Q: What is the target, and where does the binder sit?

A: It is a GNAT-family acetyltransferase from Bauldia, possibly just one domain of the protein. An 83-residue minibinder lays two helices across a largely nonpolar, helical patch with acidic residues around it. All structures and binding outcomes here come from computation, not measurement.

Q: These are the sequences.

Target: MATDYHWRPAGADDLAAMIRIADIVHPDYPEDPAIFGERLALHPQGVQVAANGAPGGYVLSHPWMLGQPPSLNRLLGAIPADADTYYLHDISLLPDLRGRGLARAAIEALVDRAGQAGLRSVSLVSVIGEAYWQAFGFHDSSARIAPGKLASYGADARYMVLDIDGD

Starting binder: QAGSDDDREAEEYLALLEALIEAYRERARRHGGGDREEIEKQLERFFEAMQRLAERNFPDDEHREEFRERFNRIRRRYREERQ

Backbone model:
Amino acid sequence: MATDYHWRPAGADDLAAMIRIADIVHPDYPEDPAIFGERLALHPQGVQVAANGAPGGYVLSHPWMLGQPPSLNRLLGAIPADADTYYLHDISLLPDLRGRGLARAAIEALVDRAGQAGLRSVSLVSVIGEAYWQAFGFHDSSARIAPGKLASYGADARYMVLDIDGD
Amino acid sequence: QAGSDDDREAEEYLALLEALIEAYRERARRHGGGDREEIEKQLERFFEAMQRLAERNFPDDEHREEFRERFNRIRRRYREERQ
């Protein structure tokens, strides 16, 4: 049933499912459940699940400072009042949900939310190379990142930025 | 009244804390307990972060104290249940 999953805001009752999906999708990059809880508390509109009843995927995203990506598995503490980019921290789909346009739908909605918030870019750290994100219009901006800032993401990490045209 | 948005936000934070505790328990069951000490450290950091968020959002001492009491009751229950 290709039309059964759709994105909706996550609630507290979705925490366990998001954490379980993360453990399946990226078991070598475990994130503490507190990361998910904090994101829901700090910026609930940036936490989404792909669900048909039960969740099969999720997005964690929030405003942040361009050029200063957070470290993996660290609490943010607060959203900066002067945030100037919309940061996509994590988008994960169970394998059987891939190839259905769900990721594209989430990214498009996230770009719209960022633009409506007056932010001029979406940013992320890719651990899967640059080609996937370039297809969405992201550019490799790793030269803007201080050496060592991406160390927690691994040697192949790339800082990717999508500029939002306010015109 | 100005307090009603604060009360709803406080209820949301408390529900989130309880859901997070359950999420830790469920994850521990899947992984055979895991690193219990590290989980407890991260949960305590989360408690502190949530308390600071809630206290910044409440404009008066009465609401802050009520939230603190309820929040600490949940934390105490969790600590007791770890045994």
């Amino acid at each position: 049933m290709a039309t059964d999953y759709h994105w909706r805001p996550a609630g507290a009752d979705d925490l366990a499912a998001m954490i379980r999906i993360a453990d399946i999708v990226h078991p070598d990059y475990p994130e503490d459940p507190a990361i998910f809880g904090e994101r829901l508390a700090l910026h609930p509109q940036g936490v989404q699940v792909a669900a048909n009843g039960a969740p099969g995927g999720y997005v964690l995203s929030h405003p942040w400072m361009l050029g200063q990506p957070p470290s993996l598995n660290r609490l943010l503490g607060a959203i900066p009042a002067d945030a100037d980019t919309y940061y996509l921290h994590d988008i994960s789909l169970l394998p059987d949900l891939r190839g259905r346009g769900l990721a594209r739908a989430a990214i498009e909605a996230l770009v719209d939310r960022a633009g409506q918030a007056g932010l001029r870019s979406v940013s992320l750290v890719s651990v899967i190379g640059e080609a996937y994100w370039q297809a969405f219009g992201f550019h490799d901006s790793s030269a803007r990142i201080a050496p060592g800032k991406l160390a927690s993401y691994g040697a192949d990490a790339r800082y990717m930025v999508l500029d939002i045209d306010g015109d | 009244q100005a307090g009603s948005d604060d009360d709803r936000e406080a209820e949301e934070y408390l529900a989130l804390l309880e859901a997070l505790i359950e999420a830790y328990r469920e994850r521990a069951r899947r992984h055979g307990g895991g690193d219990r000490e590290e989980i407890e450290k991260q949960l305590e950091r989360f408690f502190e972060a949530m308390q600071r968020l809630a206290e910044r959002n409440f404009p008066d001492d009465e609401h802050r104290e009520e939230f603190r009491e309820r929040f600490n009751r949940i934390r105490r229950r969790y600590r007791e249940e770890r045994q």

Which residues meet?

A: The binder's L16 and L20 in helix 1 and F46, M50 and L53 in helix 2 cover the target's L15, P33, A34, G37, A41 and their neighbors. Polar binder residues reach the target's D23 and D32. Each mutant is compared with the template, the best design so far.

Q: Is A23V/Q42E a better binder than the starting template?

A: No, it is predicted to be poorer. In helix 1, V23 adds the target's I19 and P33 to alanine's contact with A16. In helix 2, E42 brings negative charge near the target's D32, which loses its hydrogen bond with the binder's Y24. Either mutation could be responsible.

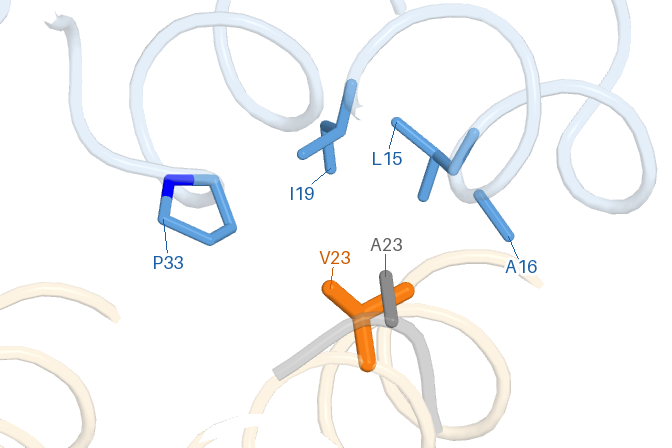
A23V beside the target's A16, I19 and P33, with the old side chain gray, the new one orange and target residues blue. These views use one predicted model apiece and draw its polar contacts as dashes; the text counts only contacts that most of the models share.

Q: What does A23V/F46E do to binding?

A: It sharply weakens predicted binding, and no reliable complex emerges. The binder's F46 lies over the target's A34, G37 and E38. Glutamate probably sacrifices that flat cover while putting one acid against another, though V23 may contribute.

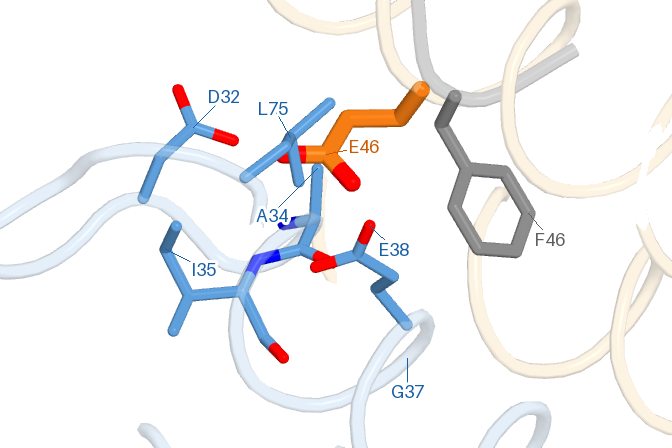
F46E, overlaid on the template's pose, with the target's A34, G37 and E38.

Q: Does A19L/A23I leave binding intact?

A: No, modelled binding is badly impaired, with no dependable placement. These helix 1 alanines face the target's A12 and A16, respectively. Larger side chains may prop the helices apart.

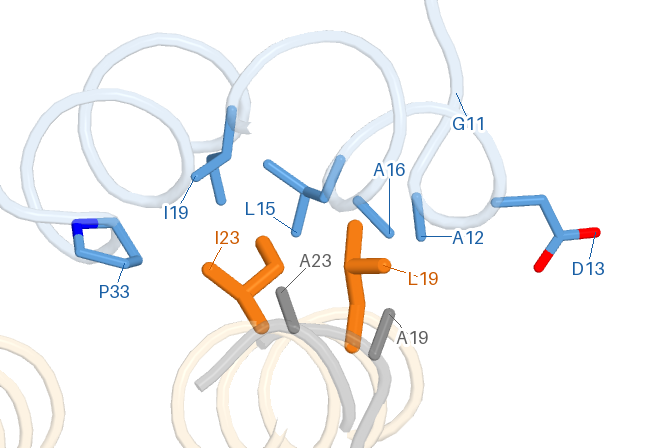
A19L/A23I, overlaid on the template's pose, with the target's A12, A16 and I19.

Q: After Y13F/R30L, does the binder hold the target more or less avidly?

A: Much less avidly, the prediction suggests. In helix 1, F13 loses tyrosine's contact with the target's A41. L30 cannot keep arginine's salt bridge to the target's D23 and only grazes its R20. A new hydrogen bond from the binder's R27 to the target's E31 backbone evidently cannot compensate.

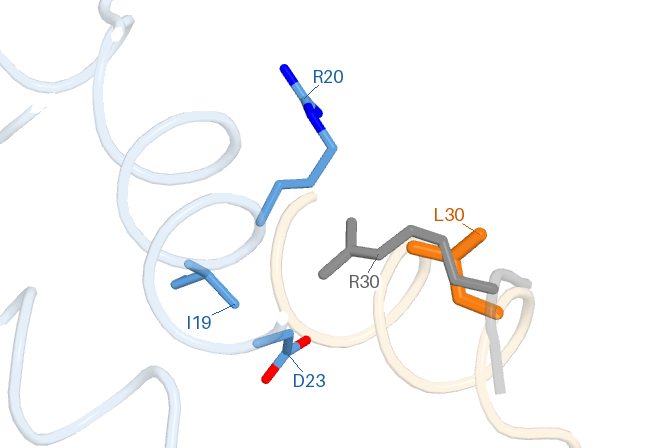
R30L with the target's I19, R20 and D23.

Q: Does Y24M/R30Y make a better binder than the template?

A: No, they are predicted to be on par, so the template stays. In helix 1, M24 still touches the target's P33 but loses tyrosine's hydrogen bonds to D32 and the A34 backbone. Y30 rests against the target's R20 and hydrogen-bonds to D23, while the binder's R45 pairs with D32. Gains and losses may cancel.

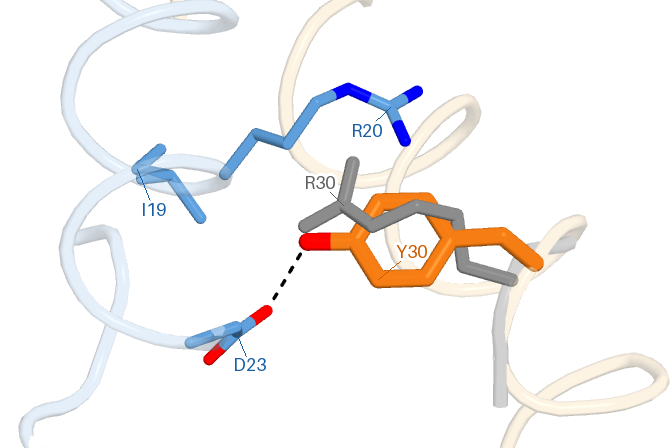
R30Y with the target's I19, R20 and D23.

Q: What effect does A23G/Q42T have on binding?

A: It weakens binding in the model. G23 gives up alanine's contact with the target's A16 and just brushes I19; glycine also tends to destabilize helices. T42 gains a hydrogen bond to the target's D32, but the binder's Y24 loses its bond to the A34 backbone.

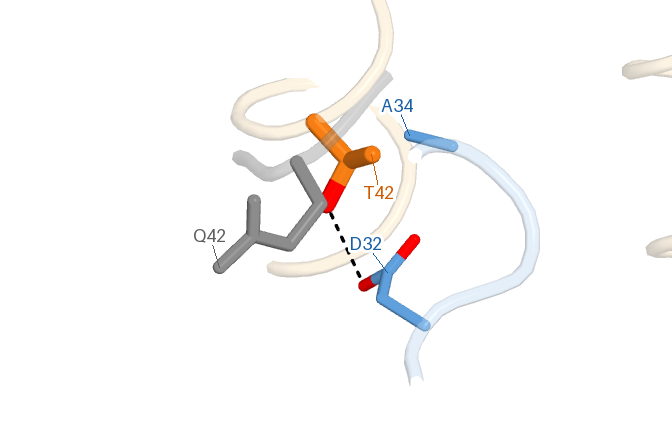
Q42T with the target's D32 and A34.

Q: Is binding preserved with L20I/R27K?

A: No, it is predicted to suffer. I20 keeps the target's L15 but trades P33 and A34 for G37. Further along helix 1, K27 touches the target's P33 yet loses arginine's I19 contact and D23 salt bridge. Lysine's shorter reach may matter more than the charge it preserves.

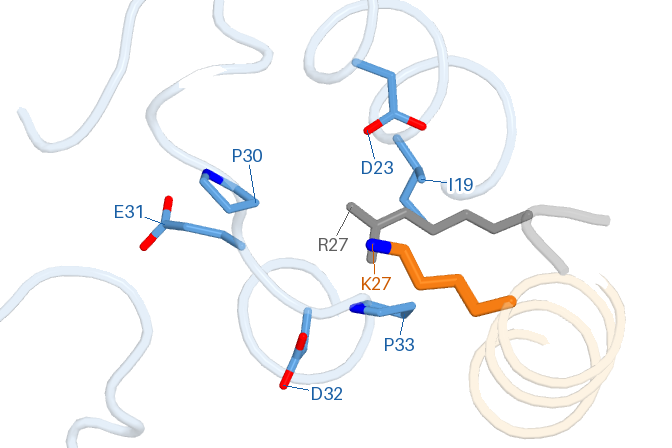
R27K with the target's I19, D23 and P33.

Q: With A19K/E26V, is binding more or less avid?

A: Far less avid, by prediction, and the binder's position becomes uncertain. Its A19 sits against the target's A12, whereas its E26, also in helix 1, scarcely reaches A16. A long, charged lysine may fit poorly in alanine's space, though valine's low helix propensity could also count.

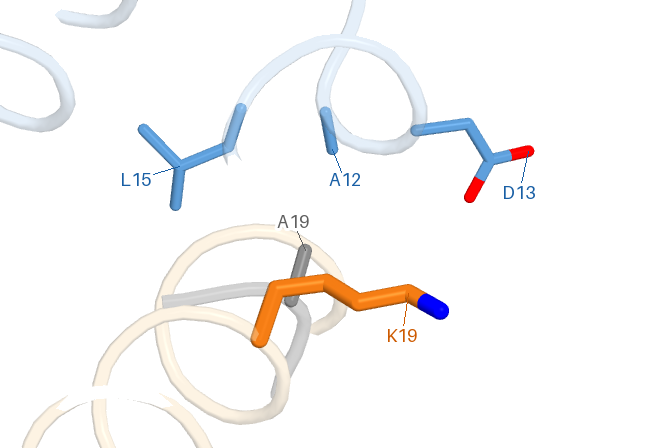
A19K with the target's A12, D13 and L15.

Q: Is Y13D/R27E a better binder than the template?

A: No, it is expected to be far poorer, with no credible complex. D13 removes the ring resting on the target's A41. E27 replaces the positive partner of the target's D23 with an acid, probably turning attraction into repulsion.

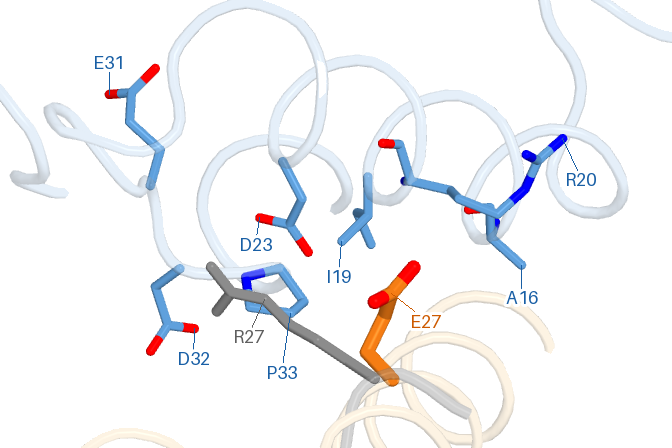
R27E, overlaid on the template's pose, with the target's D23, E31 and D32.

Q: What does L20D/M50W do to binding?

A: It greatly weakens computed binding, leaving no trustworthy arrangement. The binder's L20 covers the target's L15, P33 and A34, which offer a buried aspartate no countercharge. Tryptophan may also be too bulky where the binder's M50 meets A41.

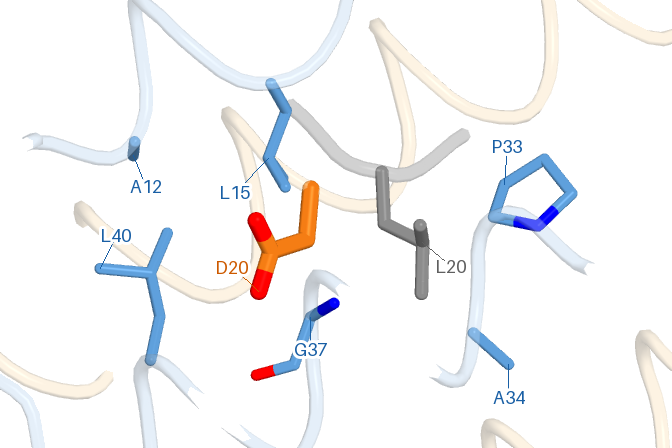
L20D, overlaid on the template's pose, with the target's L15, P33 and A34.

Q: Does L16I/L20I leave binding intact?

A: Yes, and it is predicted to improve it, making this the new template. I16 keeps the target's L15, G37, L40 and A41 but lets go of A12. I20 keeps L15 and P33, exchanging A34 for G37. The binder's A23 now reaches P33, and its Y24 rests on A34 while leaving D32. The branched side chains may seat helix 1 more snugly. L20I also appears in a poorer mutant, so it cannot take the credit alone.

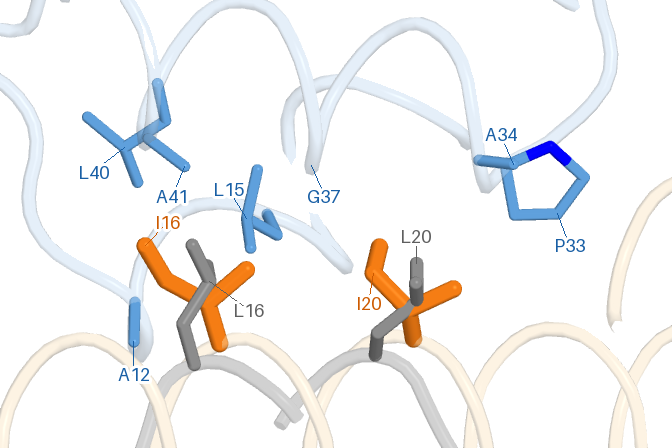
L16I/L20I with the target's L15, P33, G37, L40 and A41.

Q: After R27L/M50E, does the binder grip more or less avidly?

A: Much less avidly, according to the model, which finds no convincing complex. Leucine cannot maintain R27's salt bridge to the target's D23, and glutamate puts a charge where M50 meets the target's nonpolar A41. Both are plausible costs.

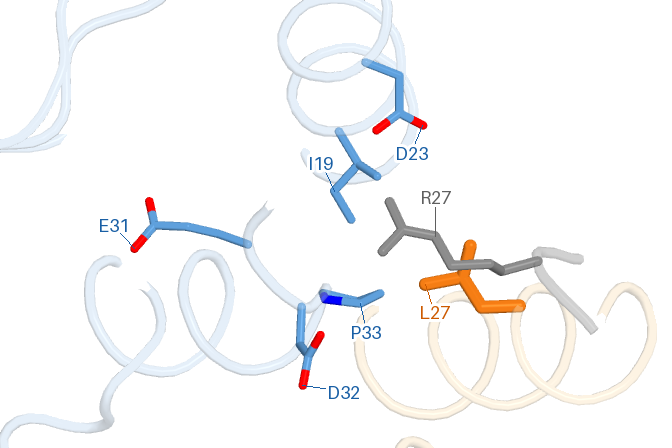
R27L, overlaid on the template's pose, with the target's D23 and P33.

Q: Does A10L/Q42E bind better than the template?

A: Yes, it is the better binder by prediction and becomes the template. Position 10 in helix 1 has no consistent target contact before or after. E42 loses the hydrogen bond that glutamine makes to the target's D32 in the previous template, and places like charges together. The binder's R56 gains a hydrogen bond to the target's G77 backbone, while its R30 loses the D23 salt bridge. These contacts do not readily explain the gain, and Q42E also occurs in a weaker mutant.

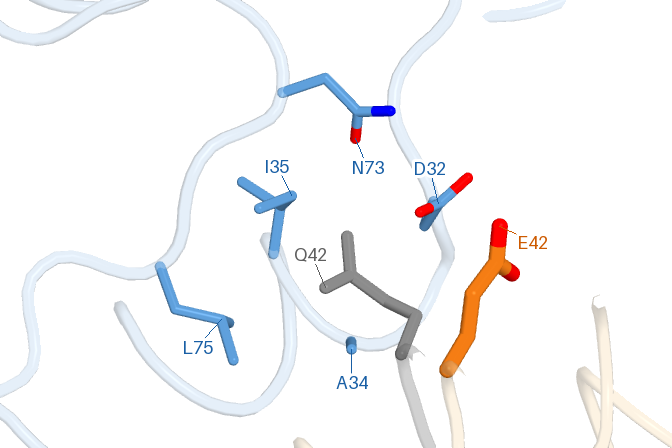
Q42E with the target's D32, A34 and L75.

Q: How does Y24M/L53W affect binding?

A: It severely weakens predicted binding, with no reliable placement. Methionine cannot keep Y24's hydrogen bond to the target's A34 backbone, and tryptophan may crowd A41 and L42, where the binder's L53 sits. Y24M is tolerated alongside R30Y, which casts suspicion on W53, although the template differs.

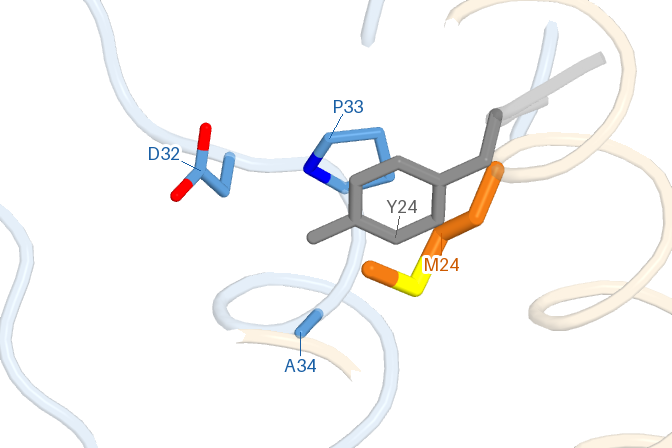
Y24M with the target's D32, P33 and A34.

Q: Does binding stay intact with E9Q/A49F?

A: Yes, and modelled binding improves, so both mutations join the template. Position 9 in helix 1 stays off the interface. In helix 2, A49 hardly reaches the target's L75, but F49 spreads across E38, A41, L42 and G77, while the binder's L53 leaves L42. Filling that space with a ring is the likely benefit, though it is not tested alone.

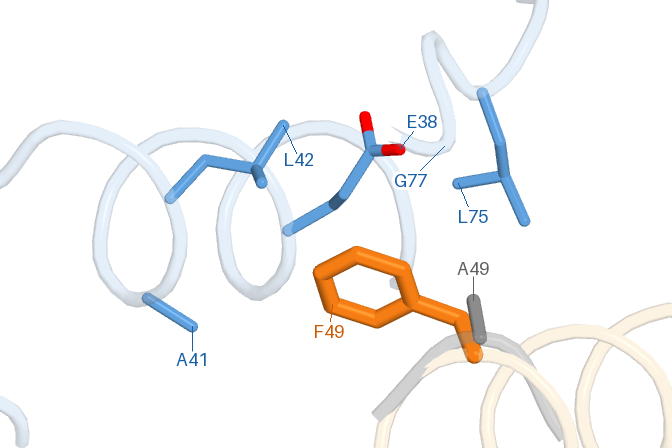
A49F with the target's E38, A41, L42 and G77.

Q: After E12A/L14I, is binding more or less avid?

A: Apparently neither; predicted binding looks unchanged, and the template stays. Neither helix 1 position touches the target consistently, before or after, which probably explains the tolerance.

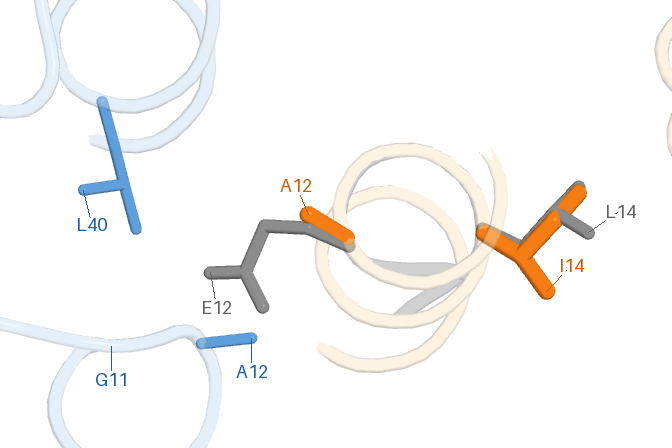
E12A/L14I with the target's G11, A12 and L40.

Q: Is G3L/L14I a better binder than the template?

A: No, the two are computed to be about level. Position 3 lies in a loop near the binder's N-terminus and, like position 14, makes no lasting target contact with either side chain.

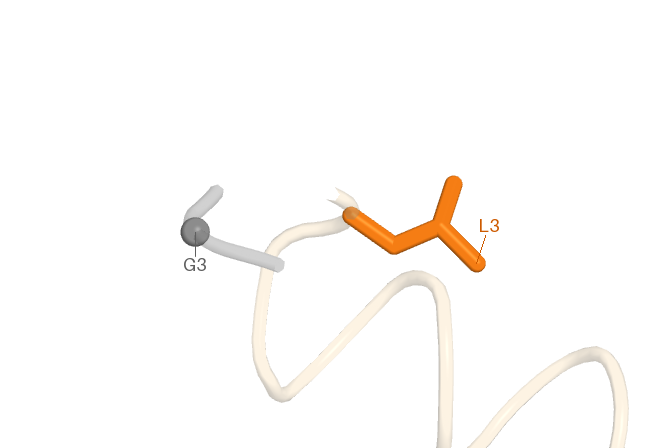
G3L, with the old binder overlaid on the new pose and no target residue close enough to draw.

Q: What does I20K/L53R do to binding?

A: It drastically weakens predicted binding, and no well-defined complex forms. The binder's I20 covers the target's L15, P33 and G37, and its L53 meets A41. Burying positive charges on those nonpolar surfaces is probably costly, despite the acids nearby.

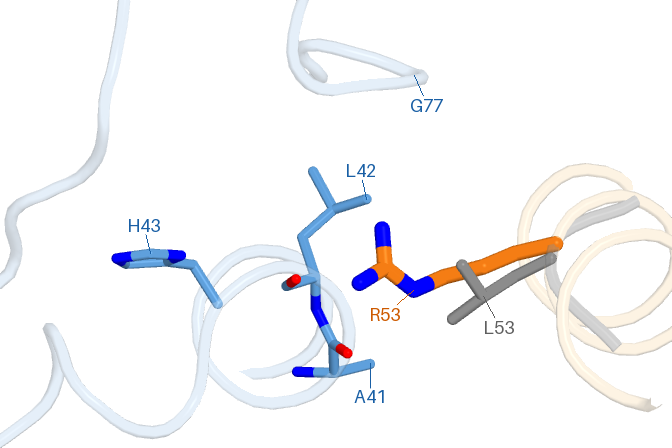
L53R, overlaid on the template's pose, with the target's A41, L42 and G77.

Q: Which design is best overall?

A: The one carrying E9Q/A10L/L16I/L20I/Q42E/A49F. It is predicted to bind far better than the start, with a confidently modelled interface.

Final binder: QAGSDDDRQLEEYLAILEAIIEAYRERARRHGGGDREEIEKELERFFEFMQRLAERNFPDDEHREEFRERFNRIRRRYREERQ

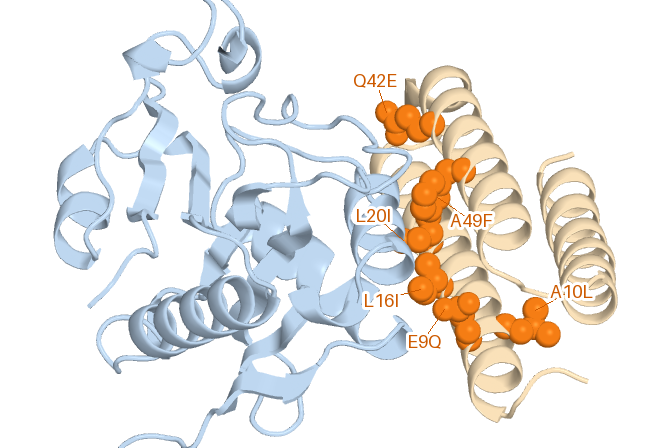
The final complex, target pale blue and binder pale orange, with side chains that differ from the start as orange spheres.

Q: What does this target want from a binder?

A: The predictions favor nonpolar cover for the target's L15, P33, G37 and A41: the binder's I16 and I20 in helix 1, and F46, F49, M50 and L53 in helix 2. They favor small alanines at binder positions 19 and 23, and keeping Y13 against the target's A41. At the polar edge, the binder's R27 pairs with an aspartate, initially D23 and finally D32, while its Y24 and R56 hydrogen-bond to the target's backbone at A34 and G77.

They disfavor charges at binder positions 20, 46, 50 and 53, extra bulk at 19 and 23, tryptophan at 50 or 53, and replacing R27. Because every mutant changes two residues, these individual preferences remain inferences.